# Designing a minibinder against TsaE

The target was the tRNA threonylcarbamoyladenosine biosynthesis protein TsaE from Cyanophyceae.

Target sequence: MPETITIEVYADNLHATQAIATQLAQLVQAGTIILLEGNLGSGKTTFMQAFGYALGINTTIASPTFTLIDEYIEGRLPLYHIDLYRLEPSQVPSLHLEEYWRGEDFPLGVVAIEWASKLPSIPAEHLKINLSAPMQSSCNKNEDLYLSQTDITLDEDFIDNLPSDRLIQLIAQGATYVELLKQFQLA

Starting minibinder: MLIIIRFQVGDVRFTIYIRPGSDRRDDDDDLTVFVVDDDGGKVKRPVHPDRLSIDDILDLLLKARKRRR

Computed backbone of the complex, before any changes:
């Protein structure tokens, strides 16, 4: 039995992100904890919207940066979407977030946490999903022009031909999540 | 598209590289799978793309490693 599994998908569009989210929504079970990471433009919103839609949630899903916690109960499983960006770690215990995965006061569902490094302790078993945006730094398309100038004029030609190397990482921690990823279909 | 799978069993780490549809003839849609472990062993296995899960790959690799005694 593997202790961990990491799947890395390199793709040039968000369709891969949507397909991965859709498949994961079919595999997750009540009590699932997802740690979702990614910068602006990395595809976090695309992932969450495809994931929620595949669960049967028709409400528009957006990151709960200011509300901290959004709950969606209309799908196959409850979805608890949490964003800790605005909090200091010392403020997090007062939210009692562990109640969402203990199953006492809330029905067990999927807990998706952004900025999970703010937790006093990260749950030992979880699925981590890292999303990377396409590279915004130097890419060679017209080397004669790009190397000699990095001004505004070259950016338009450069952007039109920028290679896309979007990365989606799925990292299983714990036996439950290893078993989940073992069922993931590659083709 | 490139898929890389990394997993660890005990002290041994495996890396699997999968490239869909990279043959000269596009009508085959075959997957090319490369496996690299910590010992530097490399096994290239053409895998039929009908149904391929990570579980299927893990079974093959773990059986092959036990036979390497």
């Amino acid at each position: 039995m593997p202790e961990t599994i990491t799947i890395e998908v390199y793709a040039d569009n968000l369709h891969a992100t949507q397909a991965i989210a859709t498949q994961l929504a079919q595999l997750v079970q009540a009590g699932t904890i997802i740690l979702l990471e990614g910068n602006l433009g990395s595809g976090k919103t695309t992932f969450m919207q495809a994931f929620g839609y595949a669960l049967g949630i028709n409400t528009t899903i957006a990151s709960p940066t200011f509300t901290l916690i959004d709950e969606y109960i209309e799908g196959r499983l409850p979805l608890y979407h949490i964003d800790l960006y605005r909090l200091e770690p010392s403020q997090v215990p007062s939210l009692h977030l562990e109640e969402y995965w203990r199953g006492e006061d809330f029905p067990l569902g999927v807990v998706a946490i952004e900025w999970a490094s703010k937790l006093p302790s990260i749950p030992a078993e979880h699925l981590k999903i890292n999303l990377s945006a396409p590279m915004q730094s130097s890419c060679n398309k017209n080397e004669d022009l790009y190397l000699s100038q990095t001004d505004i004029t070259l950016d338009e030609d450069f952007i039109d031909n920028l290679p896309s190397d979007r990365l989606i990482q799925l990292i299983a921690q714990g036996a439950t999540y290893v078993e989940l990823l073992k069922q993931f279909q590659l083709a | 598209m490139l898929i890389i799978i990394r997993f660890q069993v005990g002290d041994v780490r495996f890396t699997i590289y999968i490239r869909p549809g990279s043959d000269r003839r596009d009508d085959d849609d075959d997957l090319t799978v490369f496996v690299v472990d910590d010992d530097g062993g490399k096994v290239k296995r053409p895998v039929h793309p009908d149904r391929l899960s990570i579980d299927d790959i893990l079974d093959l690799l773990l059986k092959a490693r036990k036979r390497r005694r």

Every structure here was computed, as was every verdict on whether a change strengthened, weakened or preserved binding; nothing was measured.

## The binder's first strand and its helix

The first variant's swaps, p.Leu2Arg and p.Asp55Tyr, when placed in the starting design, shifted predicted binding unfavorably. Binder Leu2 had rested against target Tyr10 and made a backbone hydrogen bond to it, while binder Asp55 had formed a salt bridge with target Lys182. The variant could not be placed reliably on the target. A charge beside an aromatic ring, or the loss of an ion pair, may have been responsible. The starting design remained the baseline.

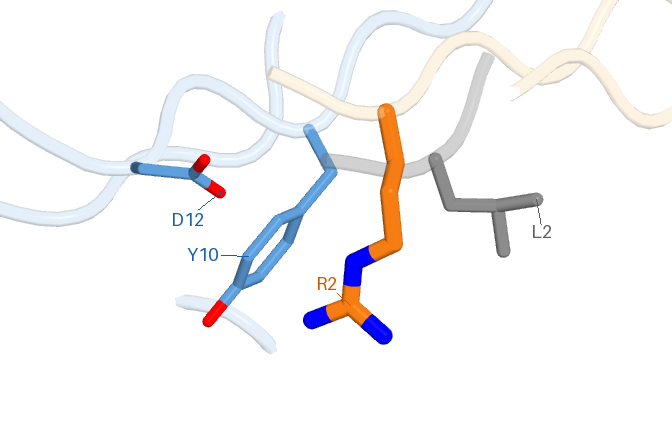
The p.Leu2Arg swap near target Tyr10 and Asp12, with the old side chain in gray, the new one in orange and target residues in blue. Dashes in these pictures mark polar contacts in a single prediction; the description keeps to bonds found in a majority of the models.

Next came p.Ile5Trp with p.Ile57Asn, and the prediction was unfavorable. Binder Ile5, in the first strand, had leaned on target Leu186, which Ile57 in the binder's helix only grazed. Again no trustworthy arrangement emerged. Adding bulk on one side of that leucine and polarity on the other may have spoiled its nonpolar surroundings, and both swaps were dropped.

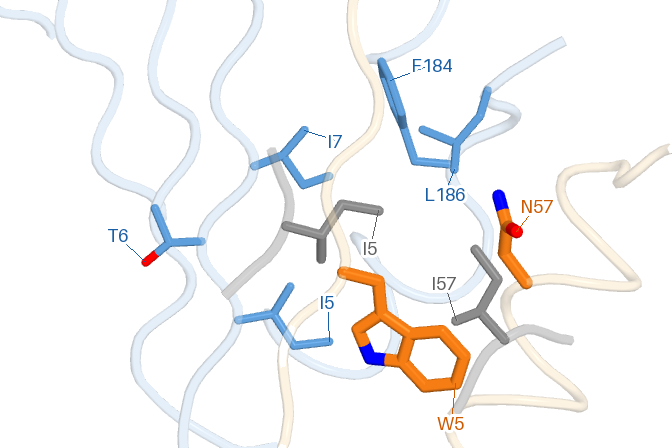
The p.Ile5Trp and p.Ile57Asn swaps, laid onto the earlier design's pose, near target Ile5, Ile7, Phe184 and Leu186.

## The binder's sheet and the loop before the helix

The bottom line on p.Phe34Leu with p.Leu61Val was improved predicted binding. Neither binder position had touched the target consistently. Now Leu34, in the third strand, brushed target Asp155 and Phe158, while Val61 stayed clear.

Elsewhere, binder Arg19 gained a hydrogen bond to the backbone of target Phe158, binder Thr32 met that same residue, and binder Ile54 reached target Phe184. Binder Ile5 lost target Leu186, and binder Gln8 lost its backbone bond to target Glu3. Perhaps the smaller side chains let the binder settle differently. This variant became the baseline.

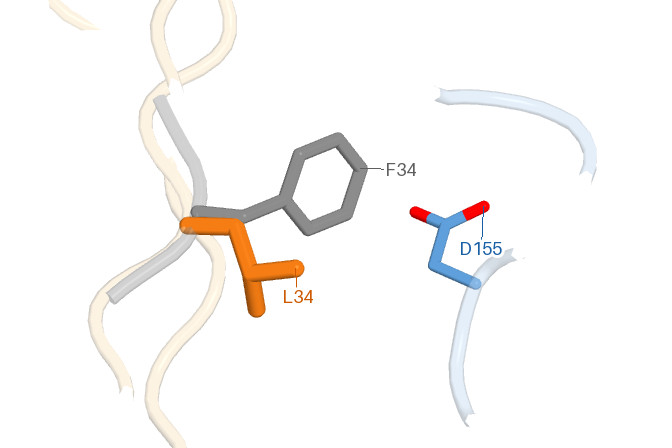
The p.Phe34Leu swap near target Asp155, with the old binder laid onto the new pose.

As far as predicted binding went, p.Leu2Asp with p.Phe7Met was detrimental. Binder Leu2 had lain against target Tyr10 and Leu162; aspartate gave up both, along with the backbone bond, and only skimmed target Asn161. At binder position 7, methionine met target Ile7, where phenylalanine had covered target Pro2 and Ile5.

The paired strands had slipped by two residues: binder Ile4 now bonded to target Tyr10 instead of Glu8. A carboxylate probably suited the nonpolar patch poorly, though either swap could have caused the slip. The baseline stood.

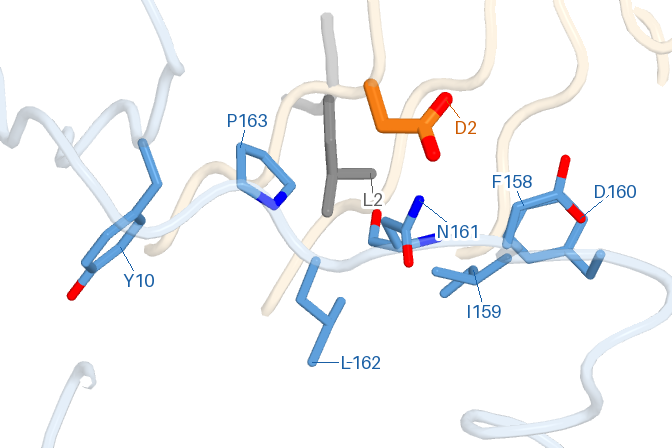
The p.Leu2Asp swap among target Tyr10, Phe158, Asn161, Leu162 and Pro163.

For binding to the target, p.Gln8Tyr with p.Ser53Leu was predicted to be harmful. Binder Gln8 had lightly touched target Pro2, Glu3 and Thr4, whereas tyrosine brushed only Pro2. Binder Ser53, in the loop before the helix, had skimmed target Lys182 through Gln185, and leucine settled against Gln185. These small contact changes did not explain the decline, and neither swap was kept.

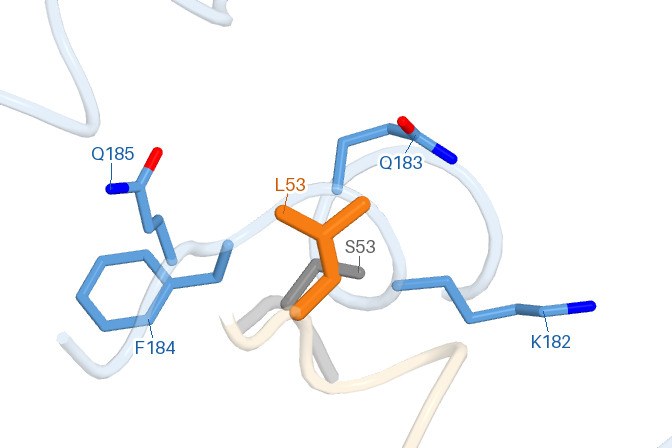
The p.Ser53Leu swap beside target Lys182, Gln183, Phe184 and Gln185.

The single swap p.Arg6His, when placed in the baseline, left computed binding about where it was. Binder Arg6 had made a backbone bond to target Thr6 and a salt bridge to target Glu8. Histidine preserved the backbone bond, lay against both residues and hydrogen-bonded to Glu8, while binder Gln8 regained its bond to target Glu3. The salt bridge seemed replaceable, but with no gain, arginine stayed.

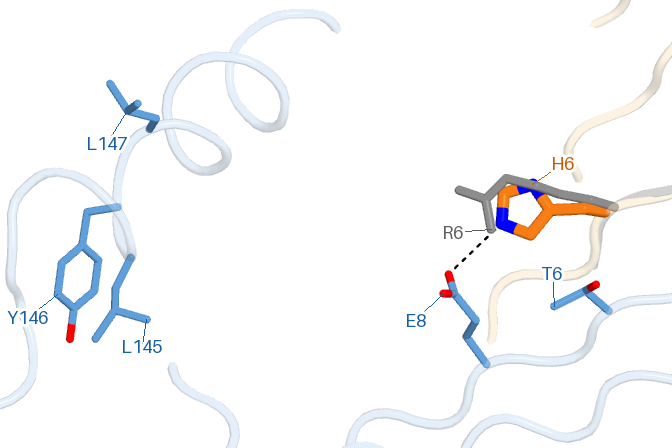
The p.Arg6His swap near target Thr6 and Glu8.

For p.Phe7Tyr with p.Ser53Asp against the target, the prediction was favorable. Binder Phe7 had offered only nonpolar contact, with target Pro2 and Ile5. Tyrosine hydrogen-bonded to target Glu3 and lay against Glu3, Ile5 and Lys182. Binder Asp53 made no lasting contact where serine had made faint ones.

The binder also moved. Its Ile5 met target Ile5 and Ile7, and its Gln8 made a backbone bond to target Thr4, while its Leu52 and Ile54 lost backbone bonds to target Leu186 and Phe184. A ring with a polar tip plausibly suited this mixed surface, though tyrosine was not tested alone. Both swaps entered the baseline.

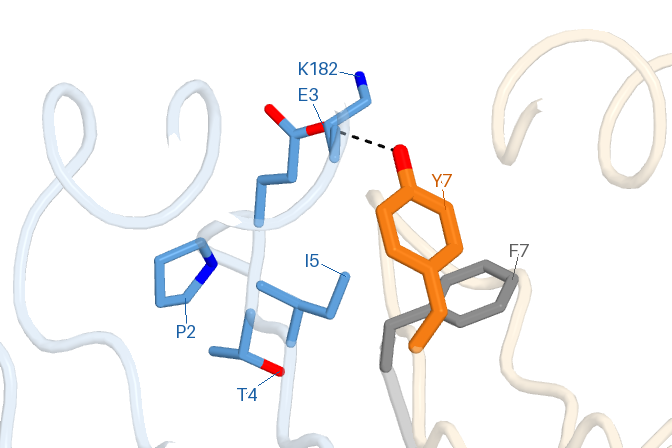
The p.Phe7Tyr swap among target Pro2, Glu3, Thr4, Ile5 and Lys182.

## Around the target's first strand and C-terminal end

The bottom line on p.Ile3Thr with p.Ile54Ala was much poorer predicted binding. Binder Ile3 had sat against target Val9 and Leu186, and binder Ile54 against target Lys182. The variant yielded no dependable complex. Both swaps removed hydrophobic bulk, probably from where the binder's strand and helix gripped the two ends of the target chain. Both isoleucines stayed.

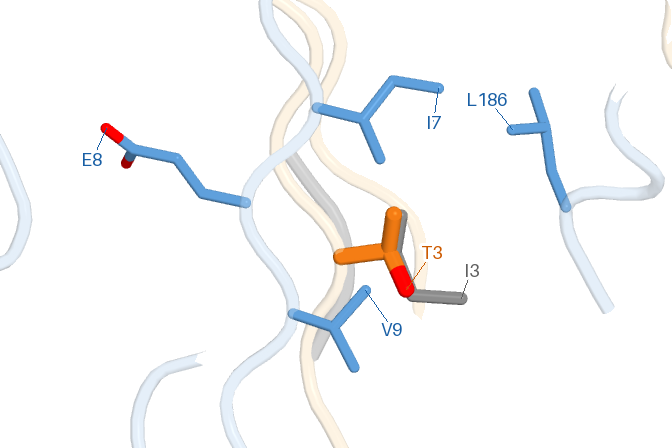
The p.Ile3Thr swap near target Ile7, Glu8, Val9 and Leu186.

As far as modelled binding went, p.Asp30Ala with p.Asp55Arg was beneficial. Binder loop position 30 made no regular contact with either side chain. Binder Asp55 had paired with target Lys182; arginine instead formed a salt bridge with target Glu179, while lying along Lys182 and bonding to it backbone to backbone. Binder Ile18 and Leu31 also gained contact with target Leu186, although a few first-strand contacts faded.

Notice that this target helix offered both charges, so a reversed charge could still find a partner. Arginine's reach may have helped, but the alanine's share was unknown. The pair was carried forward.

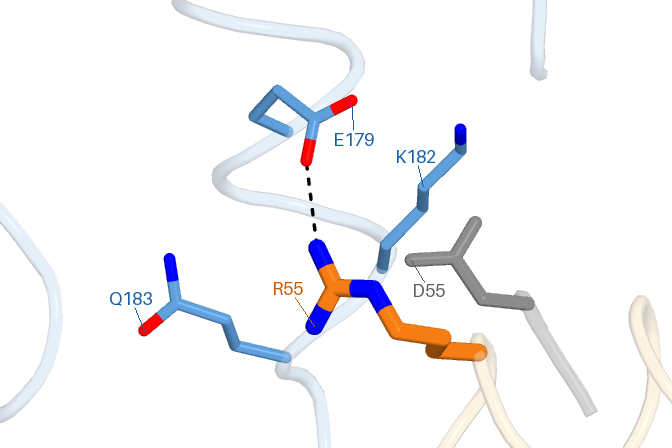
The p.Asp55Arg swap near target Glu179, Lys182 and Gln183, with the old binder laid onto the new pose.

For predicted binding, p.Arg6Gln with p.Asp53Phe was inconsequential. Binder Gln6 kept the backbone bond to target Thr6 and rested against it, but lost the salt bridge to target Glu8. Binder Asp53 had by now come to lie against target Gln183 and Gln185, and phenylalanine retained only Gln185. Binder Ile18 and Leu31 also let go of target Leu186. At position 6, the backbone pairing apparently mattered more than the charge. The baseline was unchanged.

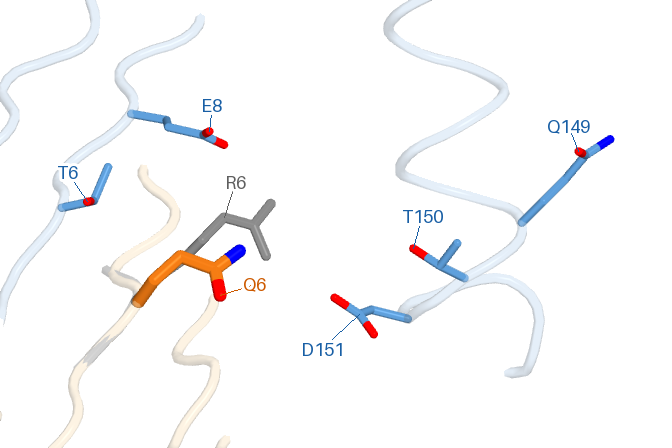
The p.Arg6Gln swap near target Thr6 and Glu8.

## The first strand and the surface around target Phe158

Placed in the baseline, p.Met1Val and p.Leu34Ile left expected binding essentially unchanged. Binder Met1 had rested on target Val9, whereas the shorter valine only grazed Val9 and its neighbors. Binder Ile34 kept leucine's contact with target Phe158 and added target Leu154. A small loss and a small gain may have cancelled, or neither mattered. The variant was not adopted.

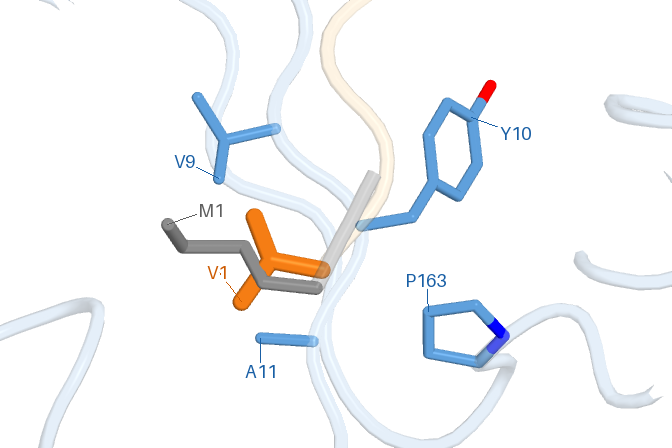
The p.Met1Val swap near target Val9, Tyr10, Ala11 and Pro163.

For p.Ile5Gln with p.Tyr7Glu, the prediction was strongly unfavorable. Binder Ile5 had nestled against the target's own Ile5, and binder Tyr7 had touched and hydrogen-bonded to target Glu3. No credible binding geometry remained. The variant made a hydrophobic strand position polar and would have set a negative charge near Glu3, either of which could have disrupted the pairing. Both swaps were discarded.

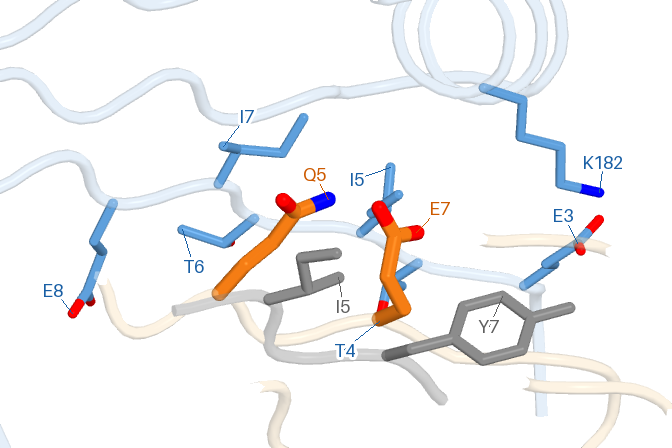
The p.Tyr7Glu and p.Ile5Gln swaps, laid onto the earlier design's pose, near target Glu3, Ile5, Ile7 and Lys182.

The bottom line on p.Leu2Phe with p.Tyr7Leu was poorer predicted binding. Binder Phe2 kept the backbone bond to target Tyr10, but its side chain left that residue and spread over target Phe158, Ile159, Leu162 and Pro163. Binder Leu7 touched target Ile5 and, lacking a hydroxyl, lost tyrosine's bond to target Glu3. Binder Ile18 and Leu31 lost target Leu186, which binder Ile5 picked up. Losing the tyrosine was a plausible cause, though not an isolated one, and the baseline held.

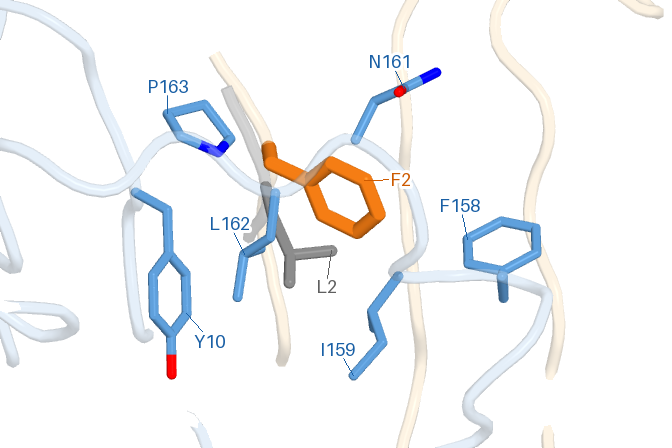
The p.Leu2Phe swap among target Tyr10, Phe158, Ile159, Leu162 and Pro163.

## The loop before the helix and the strand edge

As far as computed binding went, p.Arg51Gly was beneficial. Binder Arg51 had only brushed target Gln185, and glycine did the same, while binder Ile18 and Ile54 lost contact with target Leu186. The contacts therefore did not explain the gain. Glycine may have eased the loop's backbone geometry, but that was conjecture. This variant became the baseline.

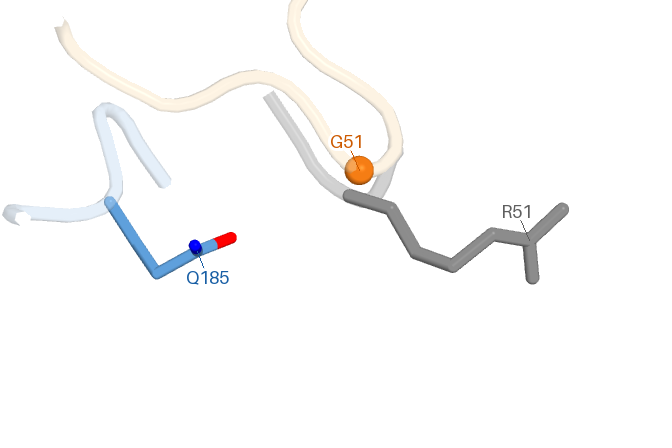
The p.Arg51Gly swap beside target Gln185.

For binding to the target, p.Arg6His with p.Asp53Thr was predicted to be inconsequential. Binder His6 again kept the backbone bond to target Thr6 and replaced the salt bridge to target Glu8 with a hydrogen bond. Binder Thr53 held on to target Gln183 but not Gln185, and binder Ile18 regained target Leu186. Both positions appeared tolerant, and neither swap was kept.

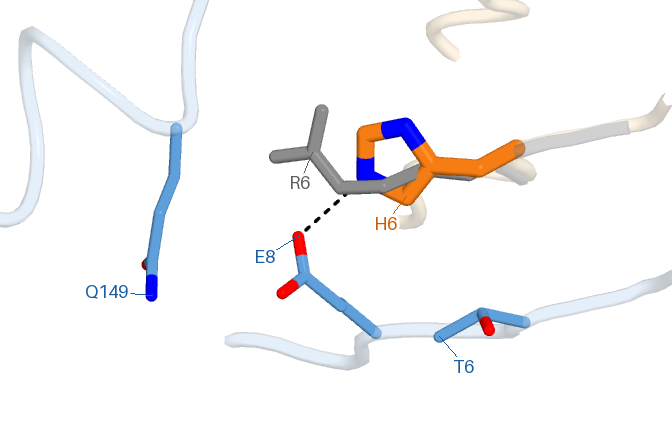
The p.Arg6His swap near target Thr6, Glu8 and Gln149.

In the same baseline, p.Leu2Trp and p.Asp53Thr left predicted binding about where it was. Binder Trp2 preserved the backbone bond to target Tyr10 but traded side-chain contact with it for a broad patch of target Phe158, Ile159, Asn161, Leu162 and Pro163. Binder Thr53 again kept only target Gln183, and binder Tyr17 reached target Ile159. There was evidently room for a large ring, but the wider contact brought no net benefit, so the baseline stayed.

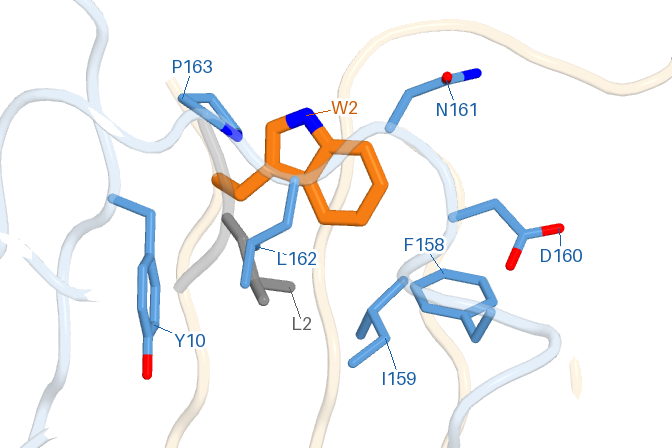
The p.Leu2Trp swap among target Tyr10, Phe158, Ile159, Asn161, Leu162 and Pro163.

## What the target wanted from a binder

The best design overall carried p.Phe7Tyr, p.Asp30Ala, p.Phe34Leu, p.Arg51Gly, p.Ser53Asp, p.Asp55Arg and p.Leu61Val. It was predicted to bind far better than the starting design, with a confidently modelled interface.

Final minibinder: MLIIIRYQVGDVRFTIYIRPGSDRRDDDDALTVLVVDDDGGKVKRPVHPDGLDIRDILDLVLKARKRRR

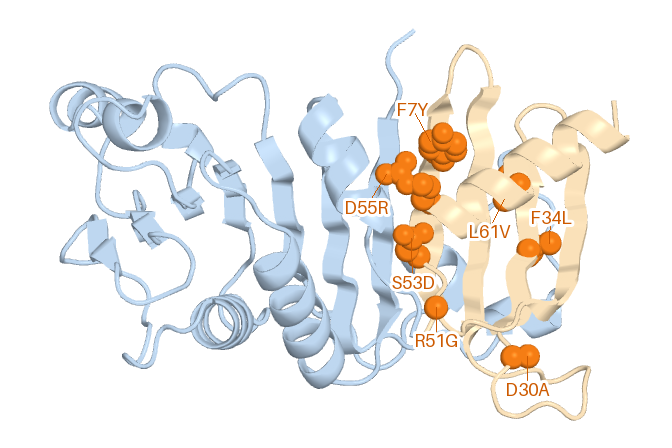
The whole final complex, with the target in pale blue, the binder in pale orange and side chains that differ from the start as orange spheres.

The predictions favored a binder strand paired along the target's first strand, with binder positions 2, 4, 6 and 8 bonding through the backbone to target Tyr10, Glu8, Thr6 and Thr4. On that binder strand, they favored a nonpolar side chain at 2, isoleucines at 3 and 5, and tyrosine at 7 facing target Glu3. Position 6 accepted arginine, histidine or glutamine.

Around target Phe158, the favored design used binder Tyr17, Arg19, Thr32 and an aliphatic residue at 34. At the target's C-terminal end, it set binder Leu31 and Ile57 against Leu186, binder Ile54 against Lys182 and Phe184, and binder Arg55 opposite Glu179. Glycine was preferred to arginine at binder position 51, while position 53 was fairly permissive.

The predictions disfavored variants that put a charge at binder position 2, replaced Tyr7, or made the isoleucines at 3, 5, 54 and 57 smaller, more polar or much bulkier. Those swaps all came in pairs, so each warning belonged to a combination rather than to one residue.